# A nanobody against a DUF427 protein from Aminobacter

A lysine stood out from an exposed strand of the target, a DUF427 domain-containing protein from Aminobacter, offering a long hydrocarbon stem for packing and a charged tip for pairing. In the starting nanobody, the CDR3 loop lay alongside this strand, backbone to backbone, while CDR1 and CDR2 met a neighbouring loop.

Target sequence: MQTGTEELKIRTFDGTVTVTFSDAVIASTTRARVVCVEGEPDVFYIPFEDIYFEMLRAMDKNVHRPDWGMAHFWSVSAVGEAADDFMWAYLAPEPAAAAVANHGAFNPESAGISAVPAEHGIHSTALPDN

Starting nanobody sequence: QVQLVESGGGLVQAGGSLRLSCAASRRTERILAMAWFRQAPGKEREFVAKIKWDDGSTTYGDSVKGRFTISRDNAEYLVYLQMDSLKPEDTAVYYCAAVTGIQEGDDYTIRTYWGQGTQVTVSS

Modelled complex:
């Protein structure tokens, strides 16, 4: 007898996601994944190749998530400011999280996260309005 | 959909052994992995063991490594947990879980199904 079913969805975000800390851009991507769980905010996962690691330092902190595997954490520092638990990632995730392997997710309490959907530009030959 | 049925729990003396079984039926979704979790009263659910369905590779929680063995019958979608050298700290309700994945339009949907659980009690 089934006692419950949990569900999440992973999709590609069609648009640009930018992550900032104070005045510094930490990441910028057009290839973000979005993890969606009903009743919870969406979480963007940004591929490592689009993250500027020079301002990040790996923390001696790991959290085991049985469904997803070991989450590794990074702190951030920029001129005059720092934050712990700024980014986390799954480096060798379980099958359920394979689509976000080596993608960073960012703590919304310290990260500025901007997601701008892609526009479907259609070149118009119509005369511009004044 | 996946329906999970656990069996094999019971009362055992410390140092003894038990074997749990879990059958996955009504399988309309592709199973990626099956796992055992446990929950003792007043504690959070704890990972015990997992087996990936594609290659049969296994992973164990630190508290059970070397004492517990997960195995499977691949064709029948049966999973077993052999529990040896049992300790009173192993007393818990043991849950079987199955993780599935399916592409539904633009979404890759991942579901985790849970069984009802089977009680394991280890007396000192």

Residues are numbered sequentially along each chain, with no antibody numbering scheme, which makes that lysine Lys9 of the target. Every structure and binding outcome described here came from computation, and none was measured. Each mutant was made from the working design, the best one up to that point, and was compared with it.

1. With K52L, in CDR2, predicted binding was stronger. The binder's lysine had rested against target Pro95, and leucine kept that contact. A proline ring offers a nonpolar surface, so a branched hydrocarbon probably suited it better than a flexible, charged side chain. Elsewhere, binder Leu32 reached target Ala96, binder Lys50 formed a hydrogen bond to the backbone of target Pro66, and binder Tyr95 met target Met1, any of which may have contributed. This mutant became the working design.

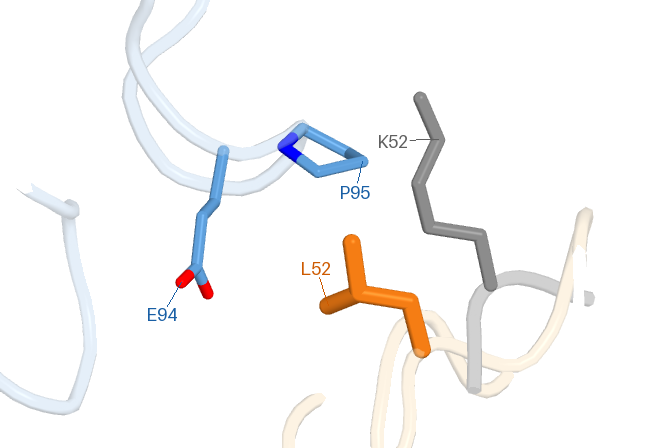
The K52L mutation beside target Glu94 and Pro95, with the old side chain in gray, the new one in orange and target residues in blue. Dashes in these pictures mark polar contacts in a single prediction; the description keeps to bonds found in a majority of the models.

2. The CDR3 mutation R111Y gave a far poorer predicted binder. Arginine had lain against target Thr5 and Glu7 and formed a salt bridge with the glutamate, although it also sat near the like charge of target Lys9. The mutant could not be placed reliably on the target, so the contacts of the tyrosine were unknown. Pairing with Glu7 was probably worth more than any relief from repulsion, and a rigid ring may also have fitted badly. Arg111 was kept.

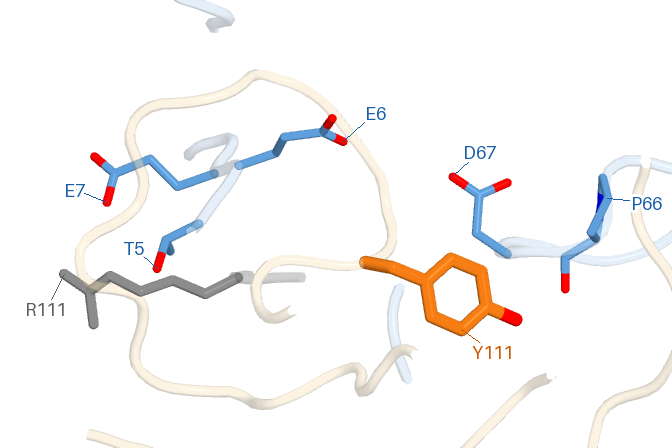
The R111Y mutant laid onto the earlier design's pose, with target Thr5, Glu6, Glu7, Pro66 and Asp67.

3. Predicted affinity decreased with D107N, also in CDR3. Asparagine leaned on target Lys9 as aspartate had done. In the binder's framework, Trp114 gained packing against target Gly4, while Arg45 lost touch with target Met1. Because the amide has nearly the shape of the acid, the likeliest cause was the removal of a negative charge beside a basic stretch of the target strand. The mutation was dropped.

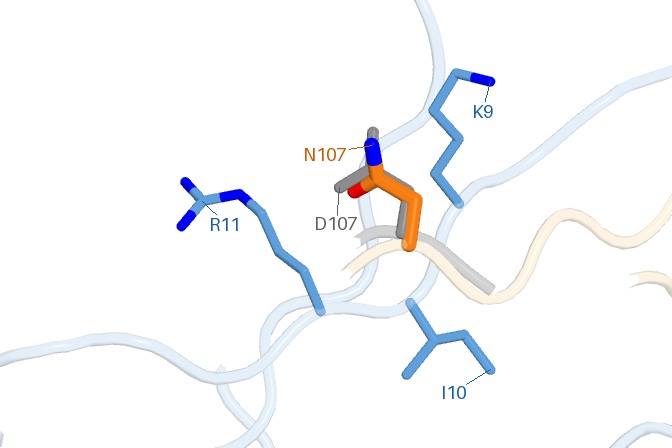
The D107N mutation with target Lys9, Ile10 and Arg11.

4. At the same position, D107E left predicted binding essentially unchanged. The longer acid stayed against target Lys9 and formed a salt bridge with it, while binder Tyr95 lost its contact with target Met1. Set beside the asparagine result, this suggested that charge mattered more here than the exact length of the side chain. The new salt bridge brought no net advantage, and the working design retained aspartate.

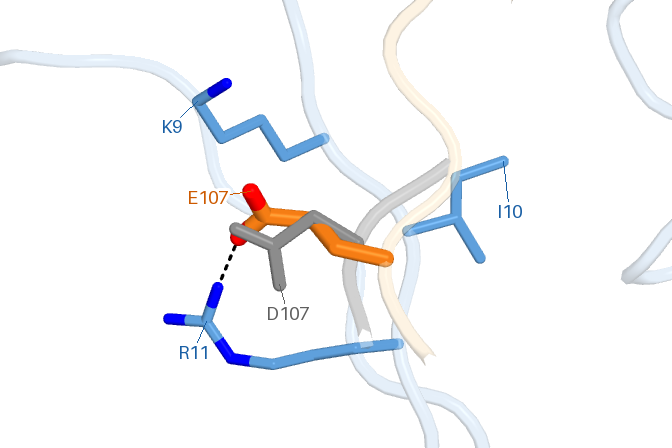
The D107E mutation with target Lys9, Ile10 and Arg11.

5. V99L, near the start of CDR3, had a positive predicted effect. Valine had only grazed target Ala96, whereas leucine, longer by a carbon, settled against target Asp67. The extra reach plausibly filled space that valine had left open between the proteins. The gain came despite the loss of the hydrogen bond from binder Lys50 to the backbone of target Pro66. Leu99 was carried forward together with Leu52.

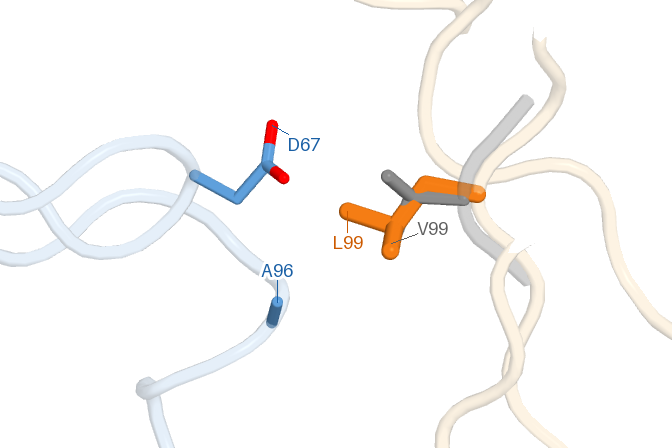
The V99L mutation with target Asp67 and Ala96.

6. The D107Y mutant was expected to be a much weaker binder. In the working design, Asp107 by now formed a salt bridge with target Arg11 as well as touching target Lys9. Tyrosine lay against both basic residues but could offer neither a countercharge. Binder Leu99 also shifted from target Asp67 to Pro95 and Ala96, and binder Leu32 and Arg111 lost their respective contacts with target Ala96 and Thr5. Aromatic packing appeared to be a poor substitute for the acid, and the mutation was set aside.

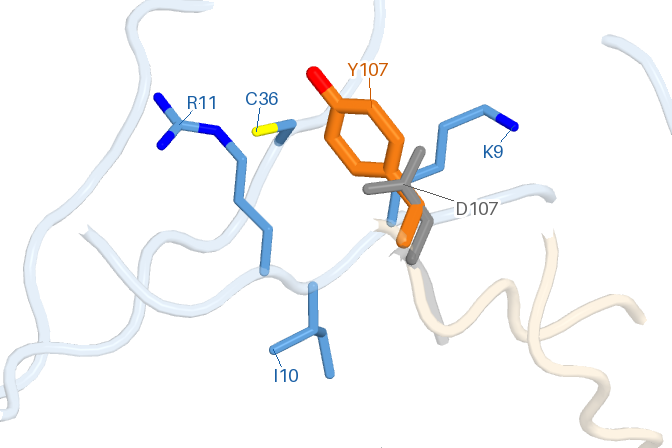
The D107Y mutation with target Lys9, Ile10, Arg11 and Cys36.

7. Predicted affinity decreased sharply with I110D, in CDR3. Isoleucine had served a double purpose: its backbone was hydrogen-bonded to that of target Leu8, and its side chain nestled against target Leu8 and Ala96. No dependable arrangement of the complex emerged for the mutant. A carboxylate in this nonpolar spot would presumably have had to shed water with little in return, in the middle of the paired strands. Ile110 stayed.

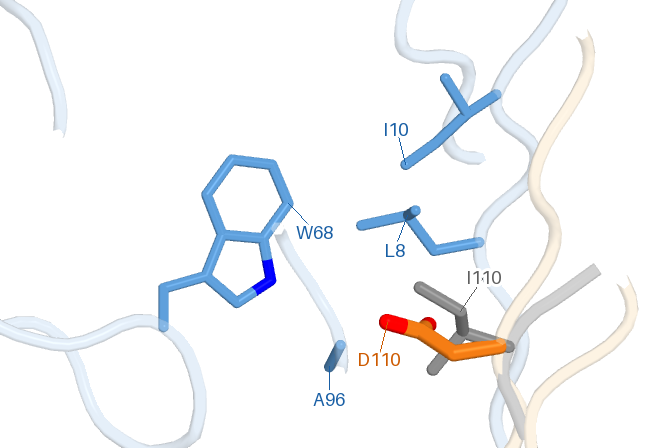
The I110D mutant laid onto the earlier design's pose, with target Leu8, Ile10, Trp68 and Ala96.

8. D106T, in CDR3, made predicted binding weaker. Aspartate had only brushed target Ile10 and Arg11, and threonine made similarly faint contact with target Ile10, Thr12 and Arg33, so the direct contacts explained little. Nearby, however, binder Glu104 lost its salt bridge to target Lys9 and binder Asp107 no longer rested on that lysine. Farther away, binder Gln116 left target Thr3, while binder Leu99 gained target Ala96. The aspartate may have helped indirectly, through the shape or overall charge of the loop, and it was retained.

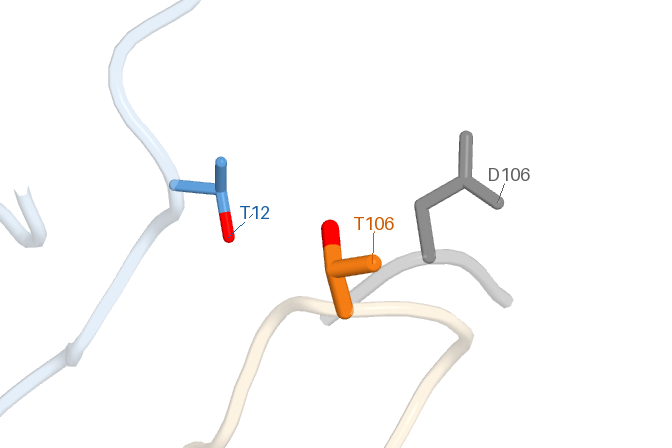
The D106T mutation near target Thr12, with the old binder laid onto the new pose.

9. T112R, toward the end of CDR3, produced a better predicted binder. Threonine had engaged the target only through a main-chain hydrogen bond with Glu6. Arginine preserved that bond, laid its side chain along Glu6, and formed salt bridges with target Glu6 and Asp67. Its length and positive charge seemed well matched to these acids, which lay far apart in sequence but close in space. The mutation joined K52L and V99L in the working design, although binder Gln116 lost its contact with target Thr3.

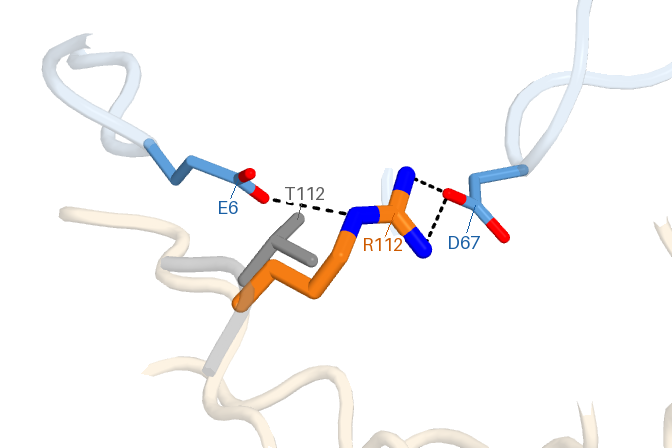
The T112R mutation with target Glu6 and Asp67.

10. The predicted effect of R112N, at the same position, was strongly negative. Asparagine maintained the main-chain hydrogen bond with target Glu6, but the packing on that residue disappeared, as did the salt bridges to Glu6 and Asp67. Like threonine, it was short and neutral, which supported the inference that the advantage of arginine lay in reaching the acids with a positive charge. Arg112 remained in place.

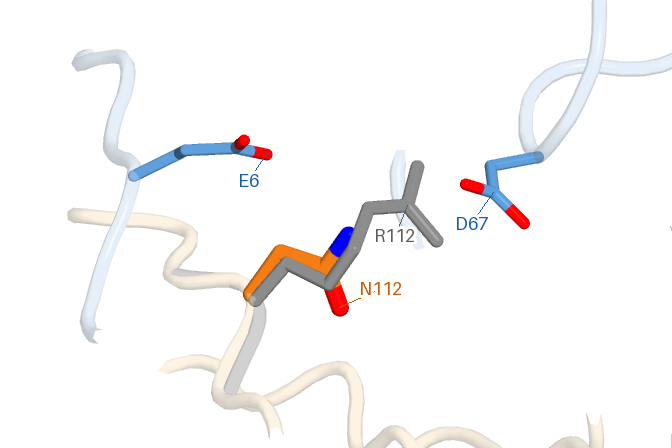
The R112N mutation with target Glu6 and Asp67.

11. With D54G, in CDR2, predicted affinity stayed about the same. Neither aspartate nor glycine made any persistent contact with the target. Removing an acid here, away from the basic residues of the target strand, apparently cost little, and the added backbone freedom of glycine brought no evident benefit. The mutation was not carried forward.

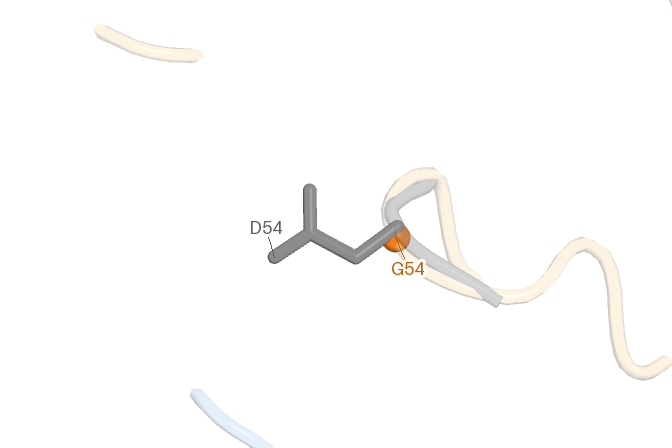
The D54G mutation, with no target residue near enough to be drawn.

12. The CDR3 mutant I110Y was expected to be a weaker binder. Tyrosine kept the backbone hydrogen bond with target Leu8 and the contact with Ala96, but its side chain lay on target Ile10 in place of Leu8. Binder Asp106, Asp107 and Tyr108 picked up contacts with target Arg33, Arg11 and Ala99, respectively. Against this, the salt bridges from binder Lys50 to target Asp67 and from binder Glu104 to target Lys9 were lost, and binder Leu32 parted from Ala96. The ring seemed to fit only at the price of disturbing its surroundings, and isoleucine was kept.

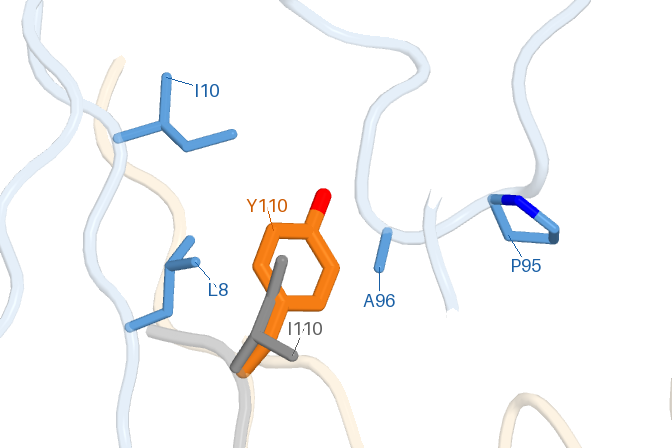
The I110Y mutation with target Leu8, Ile10, Pro95 and Ala96.

13. Predicted binding was far weaker after D107K, in CDR3. The new lysine still touched target Lys9, but it brought like charges together and gave up the salt bridge that aspartate had made with target Arg11. Lys9 also lost its salt bridge with binder Glu104 and its hydrogen bond with binder Thr109. Charge reversal thus appeared to unsettle the polar network around the target lysine. Asp107 stayed, glutamate having been the only replacement to match it.

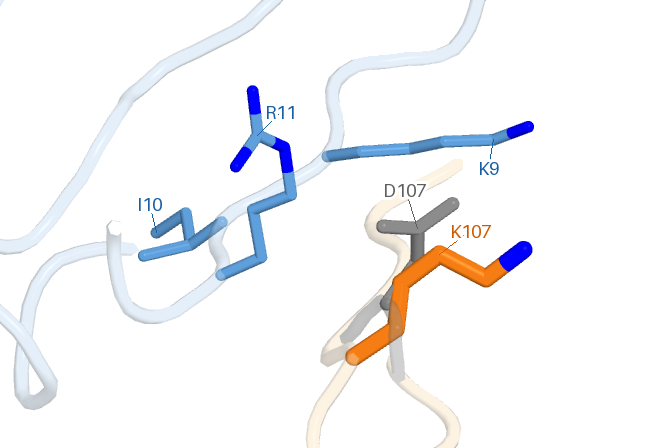
The D107K mutation with target Lys9, Ile10 and Arg11.

14. I110F, in CDR3, had a negative predicted effect. Like tyrosine, phenylalanine held the backbone bond to target Leu8 and touched Ala96, while trading side-chain contact with Leu8 for Ile10. Binder Asp106, Asp107 and Tyr108 gained contacts with target Arg33, Arg11 and Ile10, respectively. Once more, binder Lys50 and Glu104 lost their salt bridges to target Asp67 and Lys9, and this time Asp107 came away from Lys9. The similar behaviour of the two rings pointed to aromatic bulk, more than the tyrosine hydroxyl, as the difficulty. The working design was unchanged.

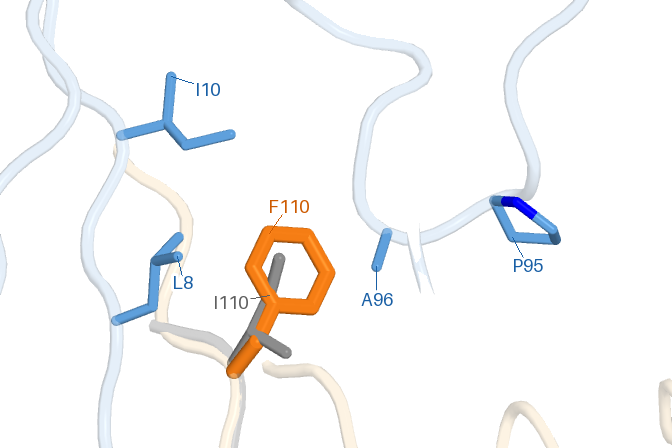
The I110F mutation with target Leu8, Ile10, Pro95 and Ala96.

15. L32F, in CDR1, gave neither a better nor a poorer predicted binder. Leucine had rested on target Ala96, and phenylalanine covered both Pro95 and Ala96. This nonpolar surface seemed able to accommodate either side chain, but the broader contact brought no clear advantage. Leu32 was retained.

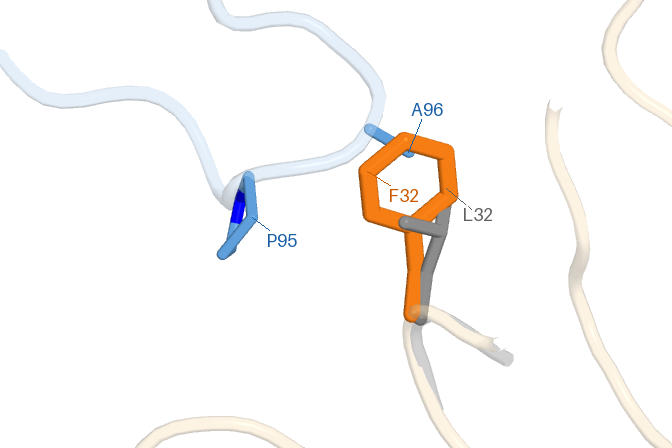
The L32F mutation with target Pro95 and Ala96.

The best design overall was mutant 9, which carried K52L, V99L and T112R. It was expected to be a much stronger binder than the starting nanobody, and its interface was modelled with confidence.

Final nanobody sequence: QVQLVESGGGLVQAGGSLRLSCAASRRTERILAMAWFRQAPGKEREFVAKILWDDGSTTYGDSVKGRFTISRDNAEYLVYLQMDSLKPEDTAVYYCAALTGIQEGDDYTIRRYWGQGTQVTVSS

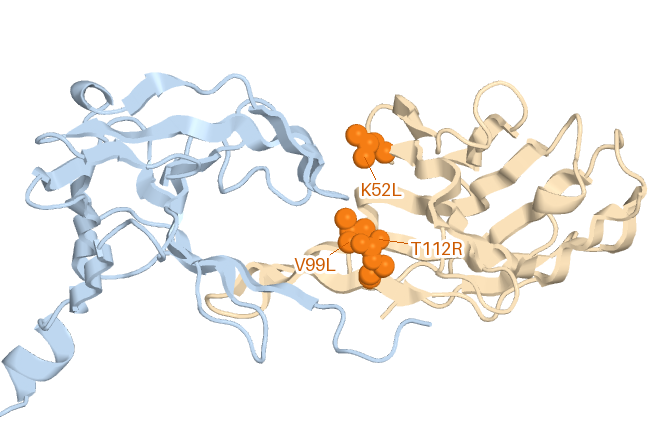
The whole final complex, with the target in pale blue, the binder in pale orange and the side chains changed by K52L, V99L and T112R as orange spheres.

Taken together, the predictions favored a binder whose CDR3 paired with the exposed target strand, joining the backbones of binder residues 108, 110 and 112 to target Ile10, Leu8 and Glu6. Along this strand they favored complementary charges. At one end, binder Glu104 and an acid at position 107 faced the basic patch of target Lys9 and Arg11, supported by a hydrogen bond from binder Thr109 and perhaps indirectly by binder Asp106. At the other, binder Arg111 paired with target Glu7, and binder Arg112 spanned target Glu6 and Asp67.

For packing, the predictions favored aliphatic side chains of moderate size: isoleucine at binder position 110 against target Leu8 and Ala96, leucine at 52 against target Pro95, and leucine at 99 against target Asp67. Binder position 32 accepted either leucine or phenylalanine. The changes to avoid in the binder were a neutral or positive residue at 107, threonine for the acid at 106, an acid or an aromatic ring at 110, and loss of the arginine at 111 or 112.